# Editing a nanobody against a Paenibacillus SLH domain-containing protein

The target was an SLH domain-containing protein from Paenibacillus: MTGYPDETFKPGNTVTRAEFSLMLMNALKSTDAGAELIFTDTAWIGDWAKKAVSQAVQAGIIQGYQDGSFRPNAKMTRAEMAAMIANALELSAKDIPATSFSDDKAIPDWAKSSIEALKELGIVKGIGADEFNPSAQTTRAEAVNVLMNMLGLSK

The starting nanobody, numbered sequentially like the target, was: QVQLQESGGGLVQAGGSLRLSCATSTHTFRYYNMAWFRQAPGKEREFVAVLITSDDRTDYANSVKNRFTISRDNAKNTVYLQMNSLKPEDTAVYYCAATLIRIVSRDSNGYYNWGQGTQVTVSS

Here is the predicted structure of the unmutated complex.
Amino acid sequence: MTGYPDETFKPGNTVTRAEFSLMLMNALKSTDAGAELIFTDTAWIGDWAKKAVSQAVQAGIIQGYQDGSFRPNAKMTRAEMAAMIANALELSAKDIPATSFSDDKAIPDWAKSSIEALKELGIVKGIGADEFNPSAQTTRAEAVNVLMNMLGLSK
Amino acid sequence: QVQLQESGGGLVQAGGSLRLSCATSTHTFRYYNMAWFRQAPGKEREFVAVLITSDDRTDYANSVKNRFTISRDNAKNTVYLQMNSLKPEDTAVYYCAATLIRIVSRDSNGYYNWGQGTQVTVSS
Repeated sequence: MTGYPDETFKPGNTVTRAEFSLMLMNALKSTDAGAELIFTDTAWIGDWAKKAVSQAVQAGIIQGYQDGSFRPNAKMTRAEMAAMIANALELSAKDIPATSFSDDKAIPDWAKSSIEALKELGIVKGIGADEFNPSAQTTRAEAVNVLMNMLGLSK
Repeated sequence: QVQLQESGGGLVQAGGSLRLSCATSTHTFRYYNMAWFRQAPGKEREFVAVLITSDDRTDYANSVKNRFTISRDNAKNTVYLQMNSLKPEDTAVYYCAATLIRIVSRDSNGYYNWGQGTQVTVSS
């Protein structure tokens, strides 16, 4: 018996960029061949995630950082998650001057349109006091919940 | 949450026509491709038609091609299935389904959102 029946992952654990990429591309049911990975840190992307990352690159869901890195083991921020989901839904990336969240000044400009669009669709919600908390690390529970919202499955 | 509600099913004689409707949630066509599937008693749910909502491309199962047409009305948030030249083998429960805009699939496992279904019965 190679697979355990019990879940060893904790919902409060944060998710890495590689882990979220896999979760997202599984939800998208991608059958794409995937783009050749040319990130400066491609060698650090685990084999278990390389297909999903290559598919996400091909689909324009991830572009990497300006320094050419992907950063597979970095913890996913809530702003980064929102941007990836907005790209997965092919939402327009028009810049907006402000979101409707109370911590709008903390939301980076590159994420504002994604975050506001996902709020309007009910895919992301605030965390209290109408705050988004863009730099918080995404937990596994949050990632699952947002992906279910993206799929239209949440209650 | 995406909500899908089919209507327009009923009893029709062979050779007749019927138009099914699927009312959807606001913004569904922005984010989801739409499809019709059907399930006859004792059979697996099978693909009928898909509408790729980004550019209105359509695809059909061979058994219904040139007889059925999938379409939509953006103002009413409604998807249609026009069924012409109906045959007894078209008898089934017809389901409206939705999946993410990036997923193009003829497989029912590719679809996350389903309506309740509407019965179509074609008498000989």

All structures and binding effects described here were predicted, and none was measured.

## CDR3 against the target

Step 1 made the edit Tyr112Arg. The binder's tyrosine had hydrogen-bonded to the backbone of target Ala27 and lain against target Lys29, Leu151 and Leu153. With Tyr112Arg in place, the binder was predicted to fall far short of its parent, the best design so far. It could not be placed reliably on the target. Arginine was probably a poor substitute for a ring among leucines and beside a positive lysine.

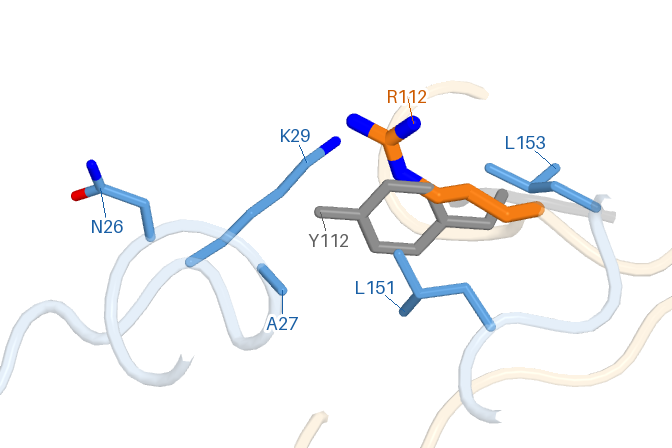
Tyr112Arg, with the old side chain gray, the new one orange, and target residues including Ala27, Lys29, Leu151 and Leu153 blue. These views use one predicted model apiece and draw its polar contacts as dashes; a bond that most other predictions lack is treated as absent in the text.

Step 2, Asn109Phe, changed a residue whose backbone hydrogen-bonded to target Lys29. Set against the parent, the variant was a much stronger predicted binder, and it became the new parent. The backbone bond persisted, and binder Arg102 gained contact with target Leu28. The ring itself found no partner, so the contacts did not explain so large a gain.

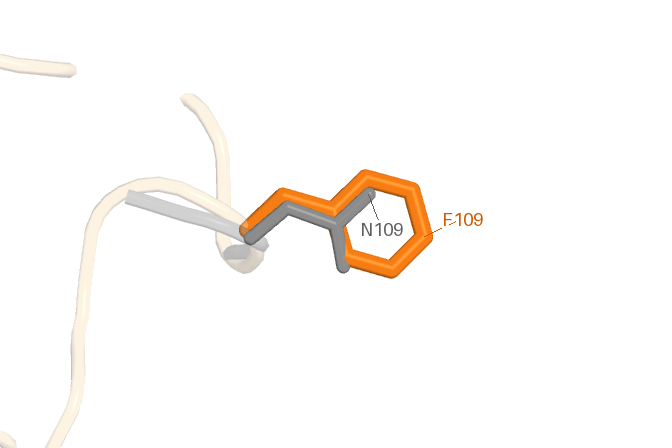
Asn109Phe, with no target residue near enough to draw.

Step 3, Ile103Phe, replaced a side chain resting on target Leu28 and Lys29. The variant was expected to bind far less tightly than the parent. Phenylalanine kept only Leu28, and the binder shifted, rearranging its CDR1 contacts. The ring was probably too bulky for this spot.

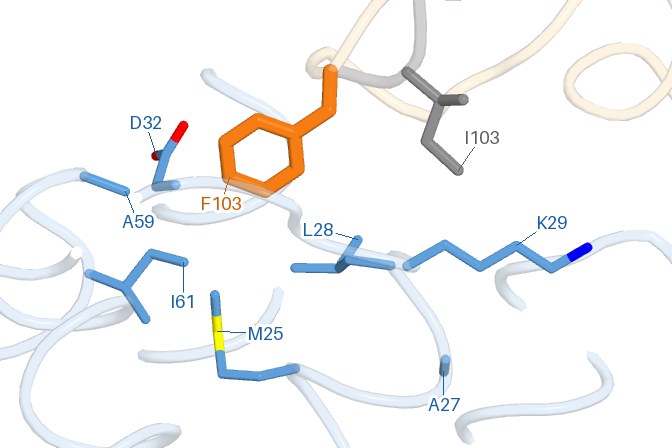
Ile103Phe among target residues including Leu28, Lys29 and Ile61.

Step 4 was Arg102Ile. The arginine had hydrogen-bonded to the backbones of target Ala59, Asn87 and Ala88, leaned on target Leu28, Ile61, Ala88 and Glu90, and formed a salt bridge with that glutamate. The edit greatly weakened predicted binding, leaving no trustworthy model of the complex. Isoleucine lacks arginine's reach, charge and side-chain hydrogen-bond donors, which likely anchored the loop.

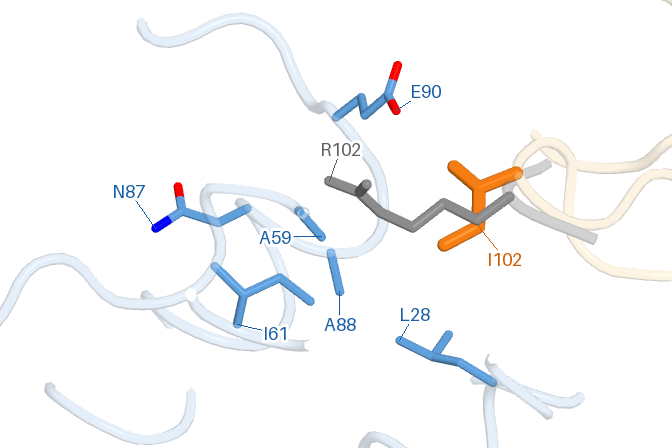
Arg102Ile with target Leu28, Ala59, Ile61, Asn87, Ala88 and Glu90.

Step 5, Asn113Glu, altered a residue that hydrogen-bonded to the backbone of target Leu151. Applied to the parent, it strongly disfavored modelled binding. Glutamate made no lasting contact, and the binder moved, changing its CDR1 contacts. Asparagine may have donated its bond to a backbone carbonyl, which a carboxylate cannot do.

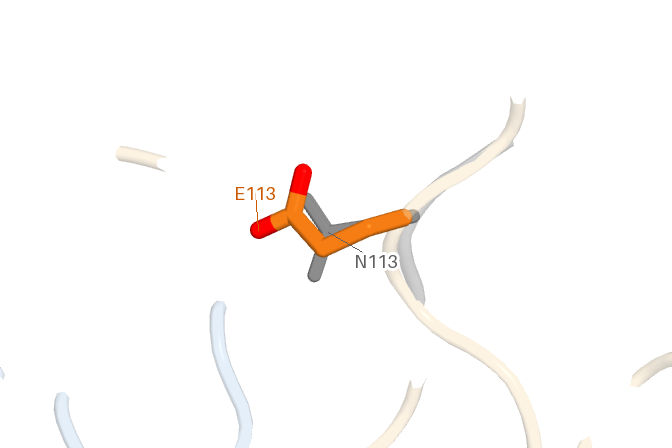
Asn113Glu, with the old binder overlaid on the new pose and no target residue within drawing range.

Step 6 combined Arg102Met/Gly110Leu/Asn113Lys. Binder Arg102 had held its backbone bonds and salt bridge, Gly110 had grazed target Lys29, and Asn113 had bonded to target Leu151. With these edits, the binder was predicted to perform far below the parent. No dependable placement emerged. Losing the arginine was a plausible cause, given step 4, but the effects could not be separated.

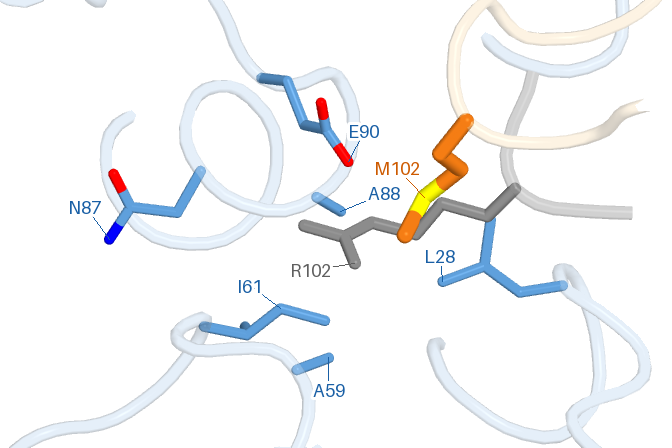
Arg102Met near target residues including Ala59, Asn87, Ala88 and Glu90.

## Binder position 101 and target Leu89

Step 7, Ile101Leu, reshaped a side chain lying against target Leu89 and Glu90. Compared with the parent, the variant was a much weaker binder in prediction. Leucine only brushed Leu89, and binder Tyr31, Tyr32 and Leu100 lost contacts with target Leu89, Leu151 and Leu28, respectively, although Tyr31 gained target Leu91. Since leucine and isoleucine are isomers, shape apparently mattered beyond hydrophobicity.

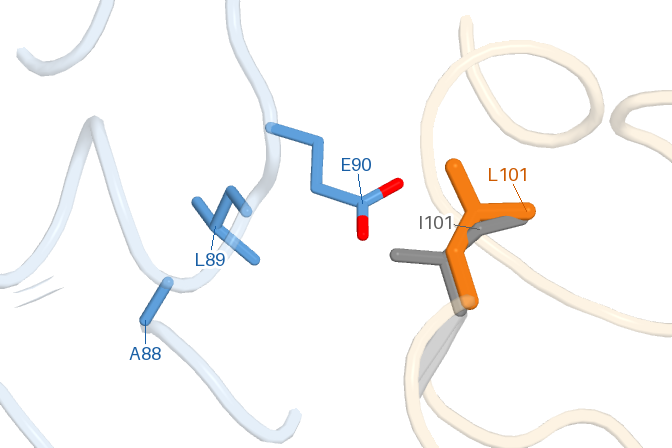
Ile101Leu beside target Ala88, Leu89 and Glu90.

Step 8, Ile101Arg, replaced the same isoleucine over target Leu89 and Glu90. This variant was expected to hold the target far less tightly than the parent. Arginine skimmed Glu90 without forming a salt bridge, and CDR1 contacts changed again. A nearby opposite charge seemingly could not make up for a lost close fit.

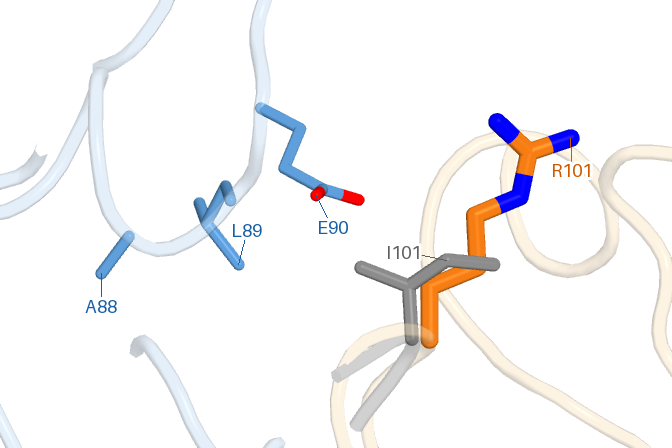
Ile101Arg beside target Ala88, Leu89 and Glu90.

## CDR1 alongside CDR3

Step 9, His27Leu, exchanged a binder histidine that rested on target Leu121. The edit sharply weakened computed binding. Leucine found no stable contact, binder Tyr31 traded target Leu89 for Leu91, and binder Tyr32 lost bonds to the target backbone. The flat imidazole may have fitted here in a way that a branched side chain could not.

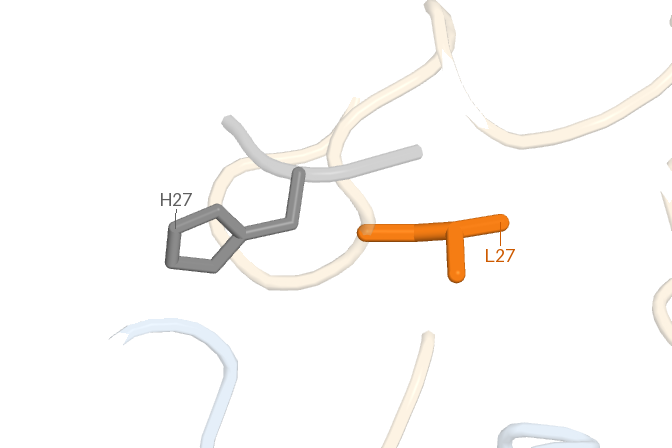
His27Leu, with the old binder superimposed on the new pose and no target residue close enough to show.

Step 10 combined Arg30Ser/Asp107Ser/Phe109Asp. Binder Arg30 had lightly touched target Glu120 and Leu121, Asp107 had no consistent partner, and Phe109 had bonded through its backbone to target Lys29. Applied to the parent, the edits favored predicted binding, and all were carried forward. Neither serine engaged the target steadily, while Asp109 kept the backbone bond. The contacts did not account for the gain, and no single edit could be credited.

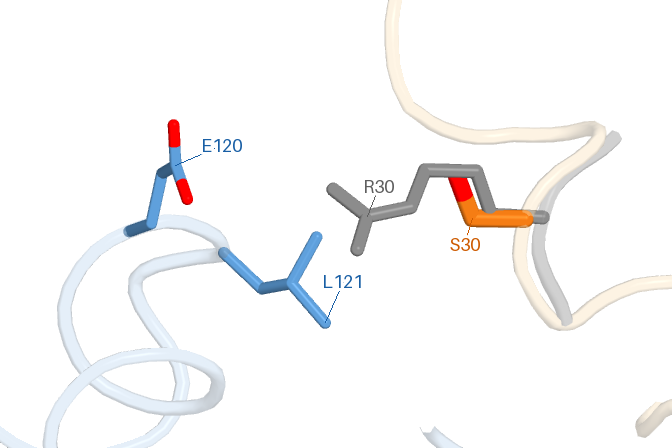
Arg30Ser near target Glu120 and Leu121.

Step 11 combined Tyr31Arg/Asp109Thr/Gly110Asn. The tyrosine had sat against target Leu89, Leu121 and Ile123, while the aspartate's backbone bonded to target Lys29 and the glycine grazed it. With these edits, the binder was modelled as greatly underperforming the parent. Threonine kept the backbone bond and asparagine settled against Lys29, but arginine retained only Leu121. Removing a ring from that hydrophobic patch was one possible cause, though it was not tested alone.

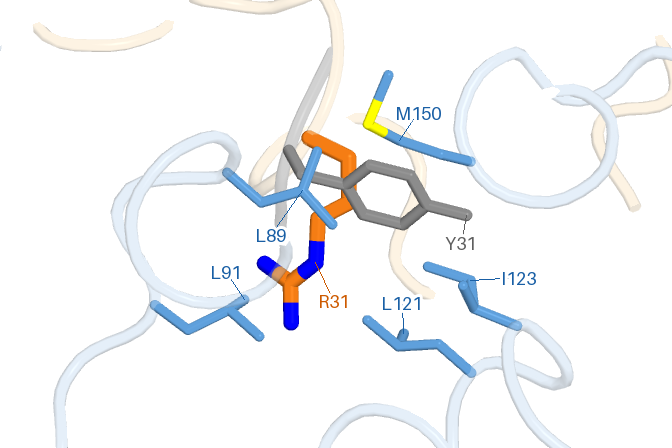
Tyr31Arg with target Leu89, Leu91, Leu121, Ile123 and Met150.

Step 12, Ile101Gln, returned to the isoleucine on target Leu89 and Glu90. Set against the parent, the variant was a far weaker predicted binder. Glutamine made only glancing contact with Glu90, and binder Tyr31 lost target Ile123. As with leucine and arginine, the result suggested that isoleucine's branching near the backbone supplied the fit.

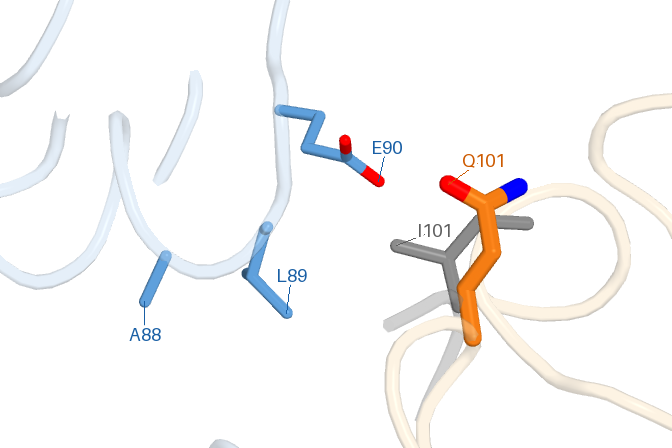
Ile101Gln beside target Ala88, Leu89 and Glu90.

## Binder position 32 and the target backbone

Step 13, Tyr32Gly, removed a side chain that hydrogen-bonded to the backbones of target Met150, Leu151 and Gly152. The variant was expected to bind much more loosely than the parent. Its position on the target was uncertain. Glycine may have left a gap and made CDR1 more flexible.

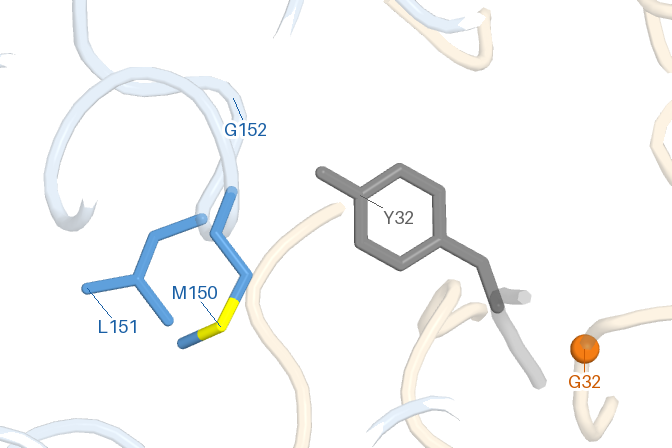
Tyr32Gly near target Met150, Leu151 and Gly152.

Step 14, Tyr32His, replaced the same tyrosine, with its bonds to target Met150, Leu151 and Gly152. The edit strengthened predicted binding and was kept. Histidine made no persistent target contact. Binder Tyr112 gained contact with target Leu153, while binder Leu100 and Arg102 lost some packing, so the contacts left the improvement unexplained. Taken with the glycine result, this suggested that a ring supporting the loops mattered more than tyrosine's hydrogen bonds.

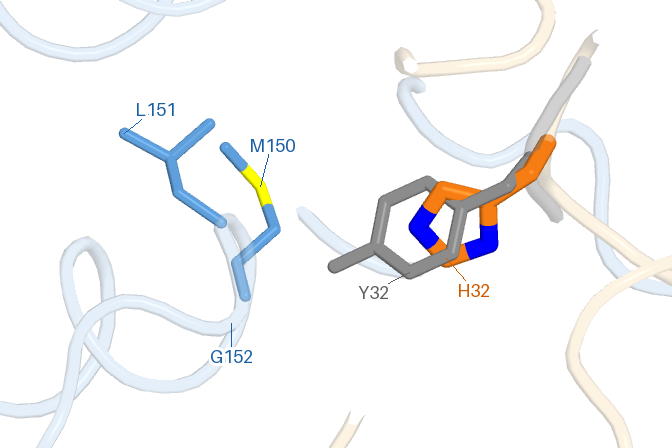
Tyr32His near target Met150, Leu151 and Gly152.

## CDR3 near target Lys29 and Glu90

Step 15, Gly110Arg, added a side chain where the binder had just brushed target Lys29. Applied to the parent, it heavily disfavored computed binding. Arginine bonded to the backbone of Lys29, but binder Ile103 lost its hold on target Leu28 and Lys29. The new bond was probably worth less than that packing.

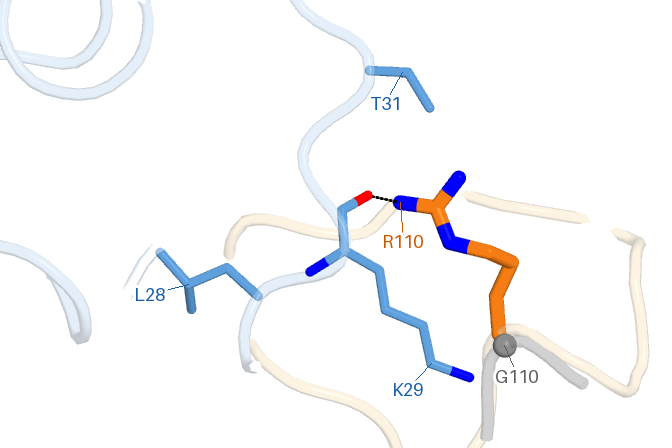
Gly110Arg with target Leu28, Lys29 and Thr31.

Step 16, Arg102Gly, removed the side chain that bonded to target Ala59, Asn87 and Ala88, touched Ile61 and paired with Glu90. With this edit, the binder was predicted to fare far worse than the parent. No reliable complex was obtained, as with every other replacement of this arginine, which again pointed to an anchoring role.

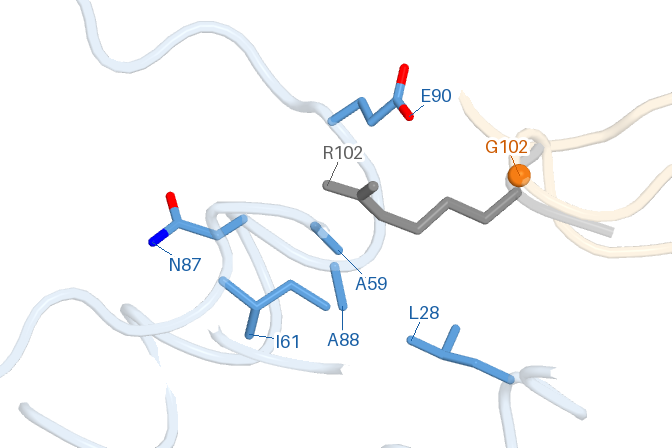
Arg102Gly, overlaid on the earlier design's pose, with target residues including Ala59, Asn87, Ala88 and Glu90.

## The whole interface

The best design came from step 14, carried Arg30Ser/Tyr32His/Asp107Ser/Asn109Asp relative to the start, and was predicted to bind far better than the starting nanobody, with a confidently modelled interface.

Its sequence was: QVQLQESGGGLVQAGGSLRLSCATSTHTFSYHNMAWFRQAPGKEREFVAVLITSDDRTDYANSVKNRFTISRDNAKNTVYLQMNSLKPEDTAVYYCAATLIRIVSRSSDGYYNWGQGTQVTVSS

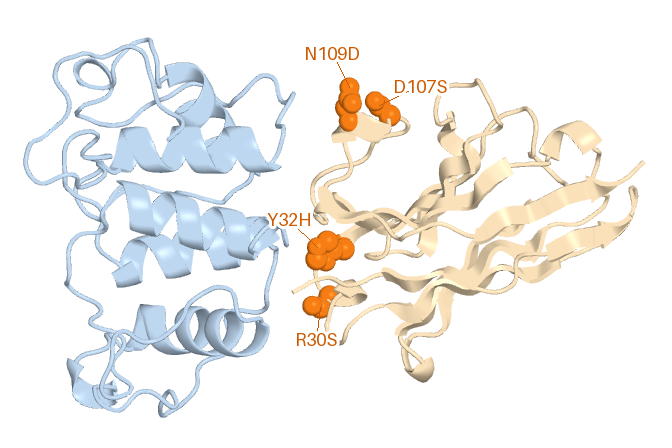
The final complex, with the target pale blue, the binder pale orange and the side chains that differ from the start as orange spheres.

The predictions favored an interface carried mainly by CDR3. They called for arginine at binder position 102 to reach the target backbone and Glu90, flanked by isoleucines at 101 and 103 against target Leu89 and Leu28. They also favored binder Tyr112 for packing and a backbone bond, and Asn113 for its bond to target Leu151. Binder Leu100 touched that leucine too but was never varied.

In CDR1, the predictions favored rings: histidine at 27 against target Leu121, histidine over tyrosine at 32 and, less certainly, tyrosine at 31 on the hydrophobic patch. Room for change lay at binder positions 30, 107 and 109, whose side chains had little contact with the target. The predictions argued against replacing binder Arg102, reshaping either isoleucine, putting glycine at 32, or introducing arginine at 110 or 112 or glutamate at 113.